The binder covered a surface of the DUF5675 domain-containing protein from Termititenax aidoneus that joins a partly aromatic, partly acidic loop to one face of a helix, with a strand at its edge.

Target sequence: MTHFIYNGLPQPQYKIPTTRGKFKVFRDDGTLDFMVEAISGGAGKGALPSGEYIARGFYDTDDPAMSRYGIGFFIRLEPQFETDRTDLLIHLDGGKLGGLGCICLLPQDAPTNIDEVNRTMDRLGNIMVASLDGVRLTVA

Starting nanobody (VHH): QVQLQESGGGLVQAGGSLRLSCAVSGIDFSKVNNYWYRQAPGKQRELVAIIGRKGRIFYADSAKGRFTISRDNTKNTVYLQMDNLKPEDTAVYYCNAGDLEGEYWGQGTQVTVSS

Computed backbone of the complex, before any changes:
Amino acid sequence: MTHFIYNGLPQPQYKIPTTRGKFKVFRDDGTLDFMVEAISGGAGKGALPSGEYIARGFYDTDDPAMSRYGIGFFIRLEPQFETDRTDLLIHLDGGKLGGLGCICLLPQDAPTNIDEVNRTMDRLGNIMVASLDGVRLTVA
Amino acid sequence: QVQLQESGGGLVQAGGSLRLSCAVSGIDFSKVNNYWYRQAPGKQRELVAIIGRKGRIFYADSAKGRFTISRDNTKNTVYLQMDNLKPEDTAVYYCNAGDLEGEYWGQGTQVTVSS
Repeated sequence: MTHFIYNGLPQPQYKIPTTRGKFKVFRDDGTLDFMVEAISGGAGKGALPSGEYIARGFYDTDDPAMSRYGIGFFIRLEPQFETDRTDLLIHLDGGKLGGLGCICLLPQDAPTNIDEVNRTMDRLGNIMVASLDGVRLTVA
Repeated sequence: QVQLQESGGGLVQAGGSLRLSCAVSGIDFSKVNNYWYRQAPGKQRELVAIIGRKGRIFYADSAKGRFTISRDNTKNTVYLQMDNLKPEDTAVYYCNAGDLEGEYWGQGTQVTVSS
């Protein structure tokens, strides 16, 4: 099955727990489909706890924290373990570091690369619509 | 209170067409994303199509080339045009509307495709 892995490394320059690394998308056969730079934490309650999640849905938004170039989206995360964390998301980074303790996707560090933002959104939207029971996410 | 009301289902011969409608009230239609799901007897509910609030569209493989999702912001209505229907498309079709705060479901409309 298609699945996601986020591997983030601690970023000690931030006041709250923050990780940065790769958000990876694997095909059914276990091969890497693509990957995107991502950050978790930076604001709110800090980086996502390590563990298993189910990613569900695909939502268009114009929330400035989740949008660039008038393009924004989020995916909801359901932790598969006990936690007091709520409102957990994968979303596009809107240029204000520090979303709501989520995985913030940074397609190609360039702030002007609208094509890569659109490509990432299209790839994830197609994955989410194809995934009947959601997509498993491992946060390492 | 948010309400989603599906209509347009029914019985149709294989190869035929139906247009489903979903009227949305009680929420700012310009702020929600819309979805069509379906559930066949004894099967898990599956996503059929997505249309984002700004018009970005995605289709499940089973729908590509045959179904068209659209929305009319002046009527607060989402549509699913279903062409070249097959018996495998027989299911209850559900409209869904969602935003950051939650999602809302209609009660569904039955589509039955006879061979």

Residues are numbered sequentially along each chain, not by an antibody scheme. On the target, the loop included F58, Y59, D60 and D62, the helical face ran from N118 to V129, and the strand supplied F74 and R76. The binder's CDR1 met the loop, CDR2 spanned loop and helix, and CDR3 reached the strand. Both chains had an F58. Nothing was measured, and all structures and effects described here are computed predictions.

## Variant 1: G52→Y/R56→N

In CDR2, G52 grazed target D60, while R56 hydrogen-bonded to target N118, lay against M121 and formed a salt bridge with D122. The variant was predicted to bind worse than the starting design, which remained the parent sequence. No reliable pose emerged. A short, neutral asparagine probably could not replace arginine's links to the helix, though the tyrosine may also have contributed.

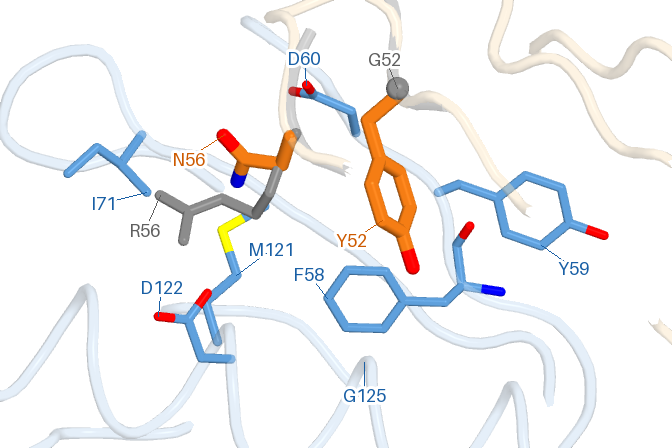
R56→N/G52→Y laid onto the parent's pose near target D60, M121 and D122, with old side chains gray, new ones orange and target residues blue. Here and below, any dashes link polar atoms that lie close in one sampled model; only those that persist from model to model count as bonds in the text.

## Variant 2: I50→D/G98→Y

I50 in CDR2 rested against target V129, and G98 in CDR3 lightly touched target Y59. Predicted affinity was lower, and the binder's placement was uncertain. A carboxylate beside valine may have been costly, as may a large ring in place of glycine.

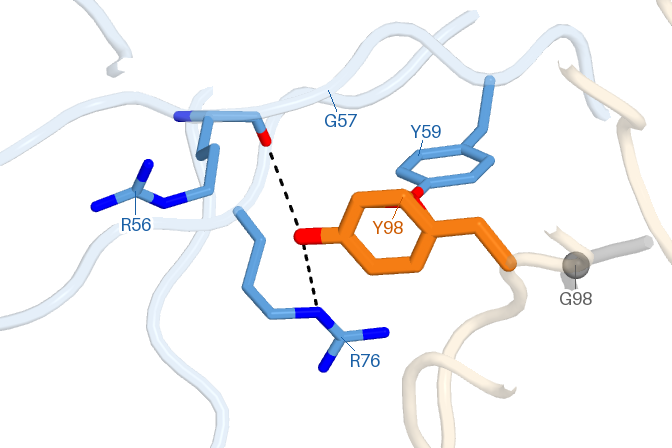
G98→Y with target G57, Y59 and R76.

## Variant 3: R56→K/F58→Y

Binder R56 engaged target N118, M121 and D122, while binder F58, also in CDR2, sat among target F58, D122, G125, N126 and V129. The predicted effect was negative, with no dependable structure. Lysine keeps the charge but lacks arginine's branched hydrogen-bonding group, which may have mattered here.

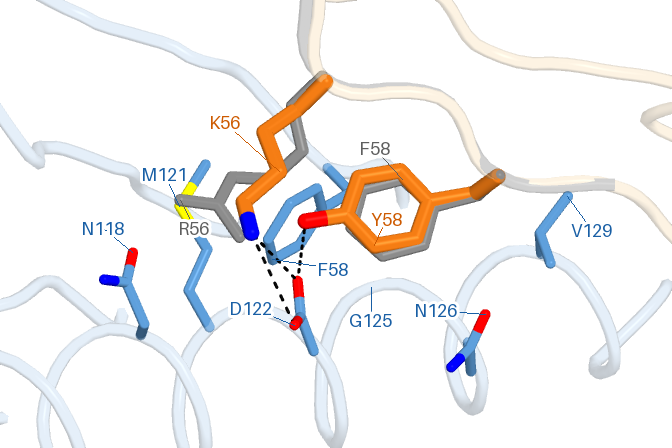
F58→Y/R56→K beside target N118, M121, D122 and V129.

## Variant 4: R56→M/G102→I

These mutations replaced the salt-bridge partner of target D122 and a CDR3 glycine that skimmed target R76. They were expected to reduce affinity. The new contacts could not be assigned, but methionine cannot form a salt bridge, so losing the arginine was again a plausible cause.

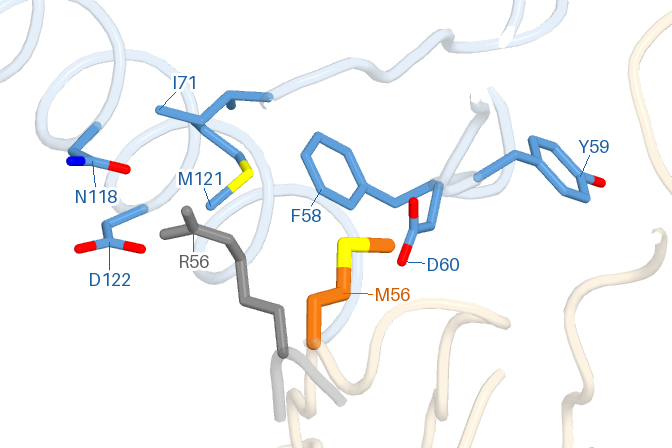
R56→M near target N118, M121 and D122.

## Variant 5: G98→T/D99→Q

In CDR3, G98 brushed target Y59, and the backbone of D99 hydrogen-bonded to target R76. This variant was predicted to bind worse and had no settled pose. A backbone bond needs no particular side chain, so the parent's contacts did not explain the loss.

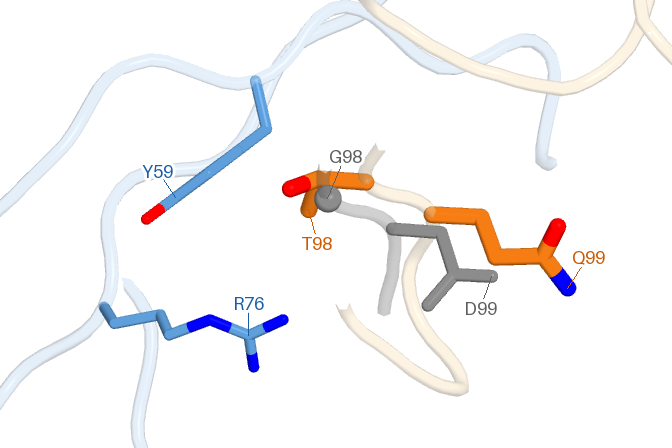
D99→Q/G98→T with target Y59 and R76.

## Variant 6: G98→D/L100→P

Binder G98 lay at the edge of target Y59. L100 leaned on target M66 and F74 and bonded to R76 through its backbone. Predicted affinity fell, and the complex was poorly defined. Proline restricts the backbone and removes its amide hydrogen, which, together with the loss of glycine, could have distorted CDR3.

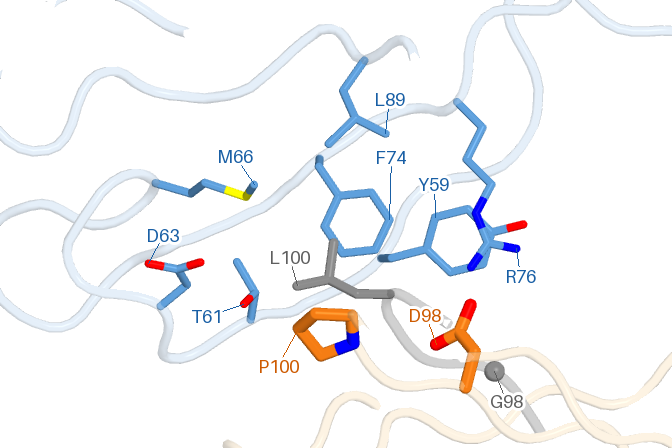
L100→P/G98→D near target Y59, M66, F74 and R76.

## Variant 7: N33→D/G102→A

N33 in CDR1 contacted target Y59 and D60 and hydrogen-bonded to the D60 backbone, whereas binder G102 only just reached target R76. The pair had a negative predicted effect, without a trustworthy pose. Aspartate may have been unsuitable because it removes a hydrogen-bond donor and brings negative charge to an acidic loop.

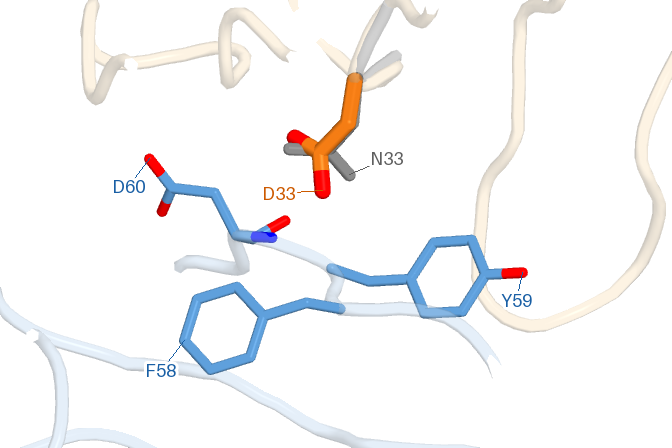
N33→D laid onto the parent's pose beside target F58, Y59 and D60.

## Variant 8: G98→R/E103→N

Both CDR3 residues made only glancing contact with target Y59. The variant was predicted to bind worse, so the starting design was still the parent sequence. No clear binding mode was found, and such marginal contacts offered no explanation, although CDR3 had become more positive.

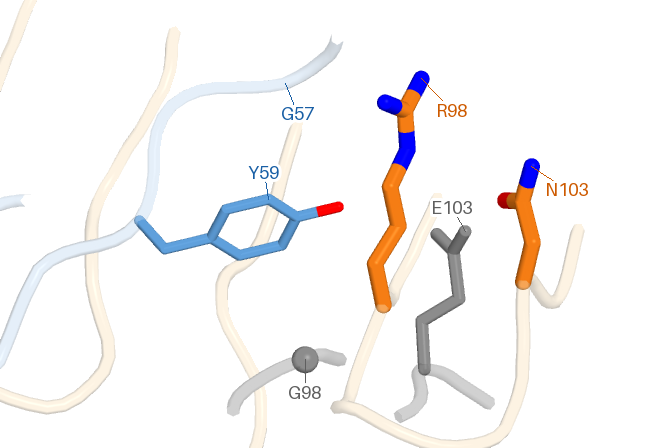
G98→R/E103→N with target G57 and Y59.

## Variant 9: K54→L/F58→Y

K54 in CDR2 lay against target D60 and D62, bonded to D60 through its own backbone, and also bonded to the backbone of target G70. Binder F58 sat between target F58 and the helix. Predicted affinity was higher, and this became the parent sequence.

L54 gave up the G70 bond, kept the other contacts and added target T61. Y58 preserved the ring's contacts and hydrogen-bonded to target D122 and the M121 backbone. The backbones of binder R53 and R56 gained bonds to target D60, while binder N33 and R53 lost packing against D60 and binder E46 left target L132. CDR2 may have fitted the loop better, but neither mutation could be credited alone.

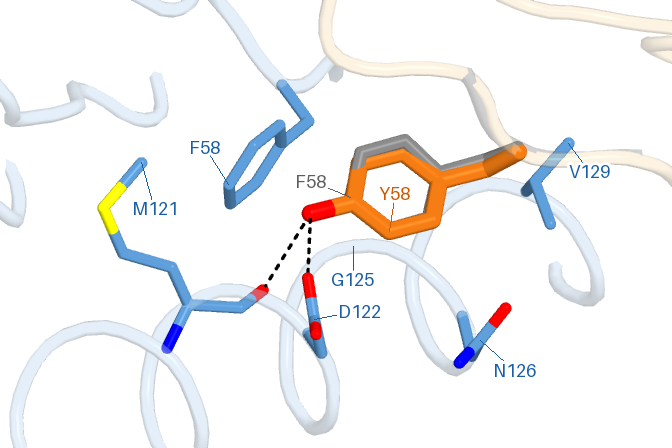
F58→Y among target F58, M121, D122 and V129.

## Variant 10: N33→F/D99→S

Binder N33 touched target Y59 and bonded to the D60 backbone, and the main chain of D99 bonded to target R76. The predicted effect was strongly negative. The binder could not be placed reliably. Phenylalanine, bulky and without a polar group, probably suited position 33 poorly, though the serine's share was unknown.

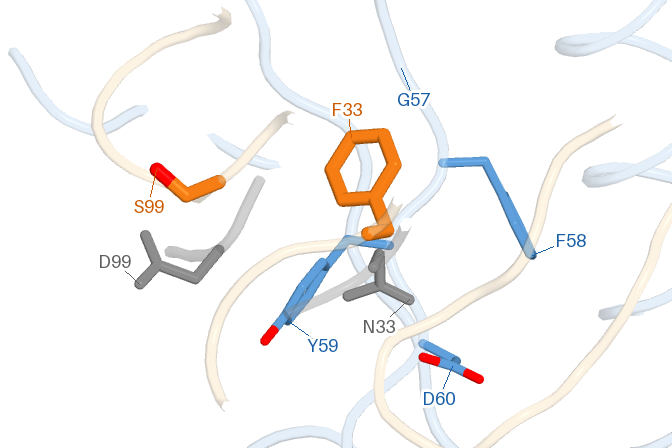
N33→F/D99→S with target F58, Y59 and D60.

## Variant 11: Y35→L/G52→F

Y35 in CDR1 hydrogen-bonded to the backbone of target F58 and rested against Y59, while binder G52 grazed target D60. These mutations were expected to reduce affinity, and they left the pose unresolved. Losing the hydroxyl or crowding the loop with a rigid ring could each have been responsible.

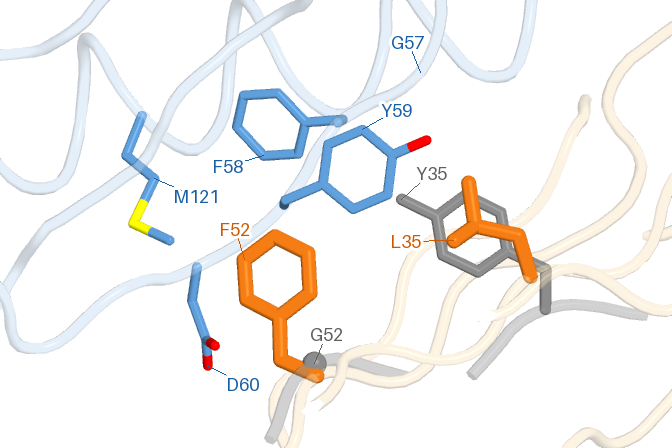
G52→F/Y35→L near target F58, Y59 and D60.

## Variant 12: V32→Y/Y58→F

V32 in CDR1 had no lasting contact with the target. Binder Y58 lay against the helix, bonding to target D122 and the M121 backbone. The variant was predicted to bind better and was carried forward.

Y32 likewise made no consistent contact. The restored F58 kept the ring's contacts without the hydrogen bonds, and binder Y35 gained contact with target G57. These changes did not readily explain the gain, but they suggested that the hydroxyl at 58 was dispensable.

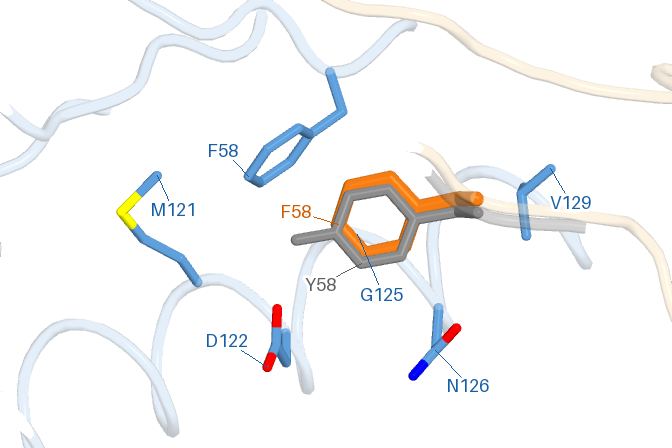
Y58→F beside target F58, M121, D122 and V129.

## Variant 13: G52→L/F58→Y

Binder G52 scarcely met target D60, and binder F58 occupied its site on the helix. Predicted affinity was lower than for the parent sequence.

L52 contacted target F58, Y59 and D60, and Y58 bonded to target D122. Binder R53 gained a salt bridge with target D60, and E46 returned to target L132. However, binder L54 lost its packing against target D60 and T61, and Y35 lost target G57. The rearrangement may have cost more than the added contacts supplied.

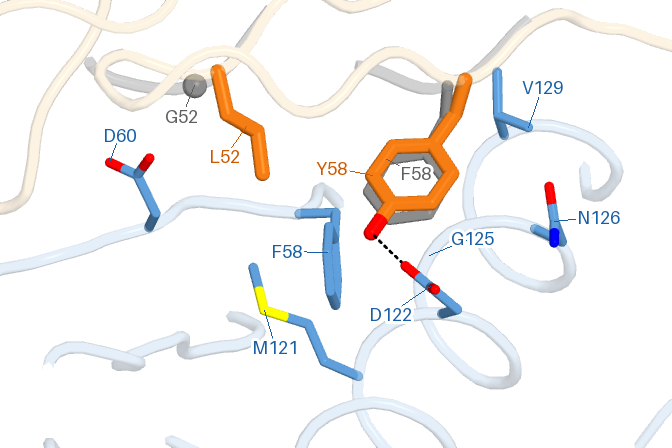
F58→Y/G52→L with target F58, D60, D122 and V129.

## Variant 14: N33→D/L54→F/F58→W/L100→V

Binder N33 met target Y59 and the D60 backbone, and L54 lay along target D60 to D62. Binder F58 covered the helix, and L100 now touched target F74 and L89. The variant was predicted to bind far worse, with no credible pose. Loop, helix and strand contacts were all altered at once, so an acid at 33 and an oversized ring at 58 were only two possible causes.

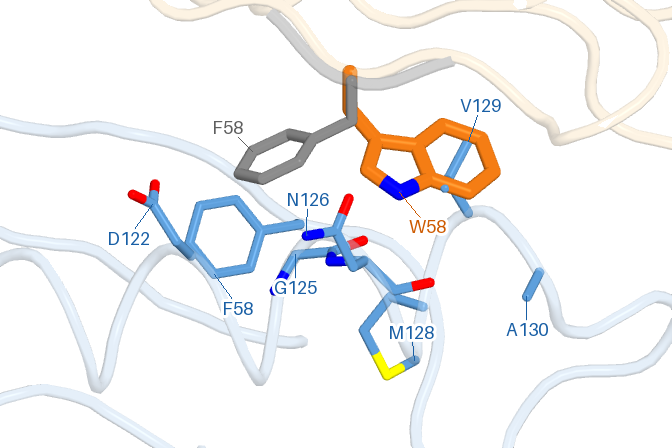
F58→W laid onto the parent's pose near target F58, G125, N126 and V129.

## Variant 15: N33→Q/G98→E

Binder N33 bonded to the backbone of target D60 and touched Y59, which binder G98 only brushed. The predicted effect was positive, and both mutations entered the parent sequence.

Q33 stayed against target Y59 but bonded to the backbone of target F58, and E98 both contacted and hydrogen-bonded to Y59. Binder Y35 lost its hold on target G57, F58 and Y59, while L47 gained contact with target L132 and L100 with target R76. The longer polar side chains appeared to take over the role of Y35, though their contributions were not separated.

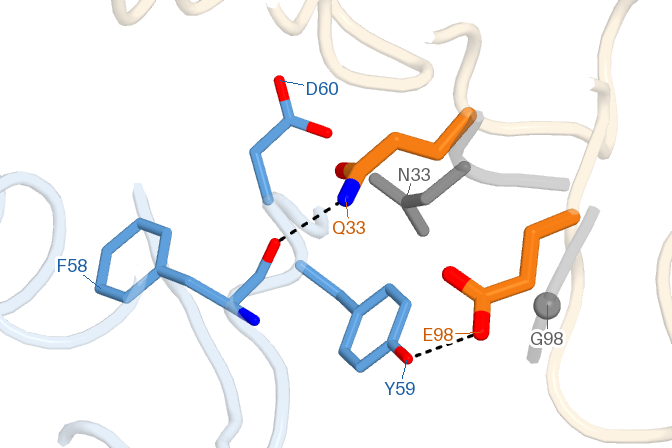
N33→Q/G98→E beside target F58, Y59 and D60.

## Variant 16: R53→Y/F58→S

R53 in CDR2 formed a salt bridge with target D62 and bonded to D60 through its backbone. Binder F58 nestled between target F58 and the helix. Predicted affinity was much lower, and no convincing complex formed. The likely cost was losing a broad aromatic contact and a complementary charge together.

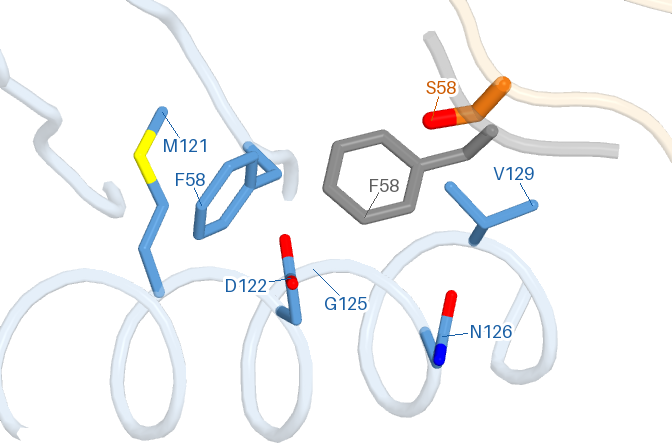
F58→S with target F58, G125, N126 and V129.

## Variant 17: L54→M/G55→S

Both CDR2 residues bonded to target D60 through their backbones, and L54 also lay along D60, T61 and D62. Predicted affinity was essentially unchanged, and the parent sequence was kept. M54 and S55 reproduced the same contacts, consistent with a turn that relied largely on its backbone.

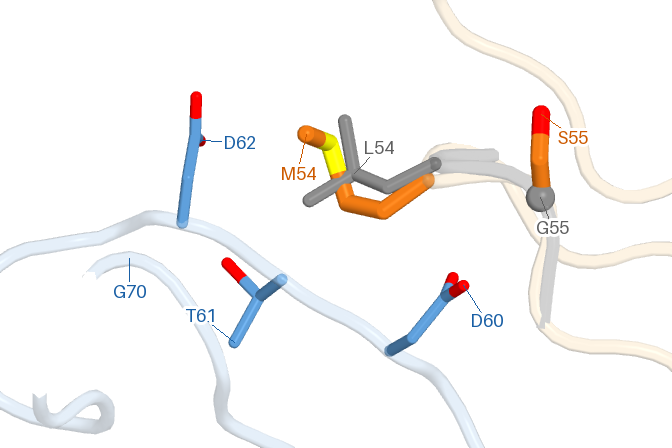
L54→M/G55→S near target D60, T61 and D62.

## Variant 18: I50→K/G52→L/I57→P/F58→Y

Within CDR2, I50 touched target V129, G52 skimmed target D60, I57 had no persistent contact, and F58 lay on the helix. The combination was expected to enhance affinity and was adopted.

K50 kept the V129 contact and bonded to the backbone of target F58, a dual role suited to a long aliphatic chain ending in an amine. L52 contacted target F58 and D60, Y58 added a bond to the target M121 backbone, and P57 stayed off the interface. Binder Y37 reached target L132, and R53 gained packing and a salt bridge with target D60. Binder L54 lost target T61 and D62, and G55 lost its D60 bond.

Since G52→L/F58→Y had lowered predicted affinity in variant 13, its value probably depended on context. K50, P57 or the inherited Q33 and E98 could have accommodated or outweighed it.

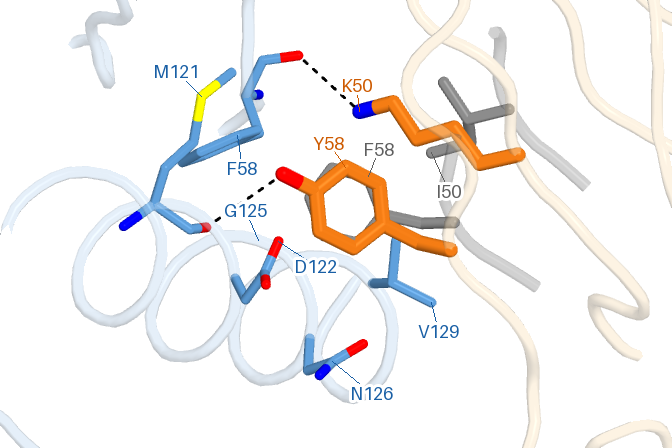
F58→Y/I50→K among target F58, M121, D122 and V129.

## The resulting design

Variant 18 was the best design overall and was predicted to bind far better than the start, with a confidently modelled interface. It carried V32→Y/N33→Q/I50→K/G52→L/K54→L/I57→P/F58→Y/G98→E.

Final sequence: QVQLQESGGGLVQAGGSLRLSCAVSGIDFSKYQNYWYRQAPGKQRELVAKILRLGRPYYADSAKGRFTISRDNTKNTVYLQMDNLKPEDTAVYYCNAEDLEGEYWGQGTQVTVSS

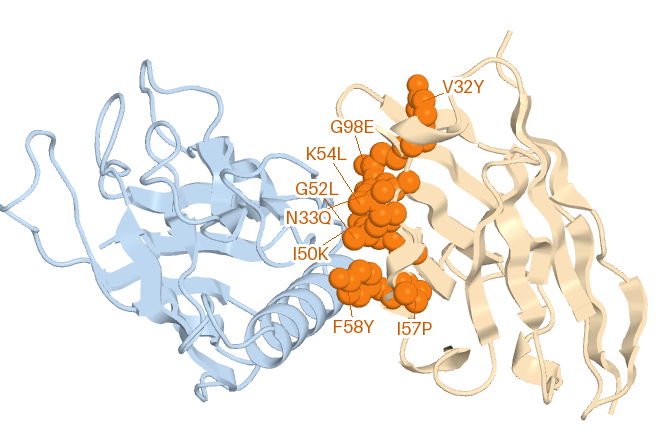
The whole final complex, with the target pale blue, the binder pale orange and side chains that differ from the start as orange spheres.

At the target helix, the predictions favored arginine at binder position 56, reaching target N118, M121 and D122, and phenylalanine or tyrosine at 58. Binder framework residues Y37 and L47 extended this patch to target L132.

At the target loop, they favored an amide at binder position 33 and lysine or isoleucine at 50, with Q33 and K50 both bonding to the backbone of target F58. They also favored R53 facing the acidic residues, and leucine or methionine at 54 in a turn whose backbone bonded to target D60. Position 52 took glycine or, in the final context, leucine. In CDR3, the favored arrangement put glutamate at 98 against target Y59 and leucine at 100 across target Y59, F74 and R76.

The predictions disfavored variants that replaced binder R56 or carried serine or tryptophan at 58, aspartate or phenylalanine at 33, aspartate at 50, an aromatic ring at 52, or proline or valine at 100. The same held for tyrosine, threonine, aspartate or arginine at 98. Every variant combined mutations, so each of these preferences is an inference about a residue in the company of others.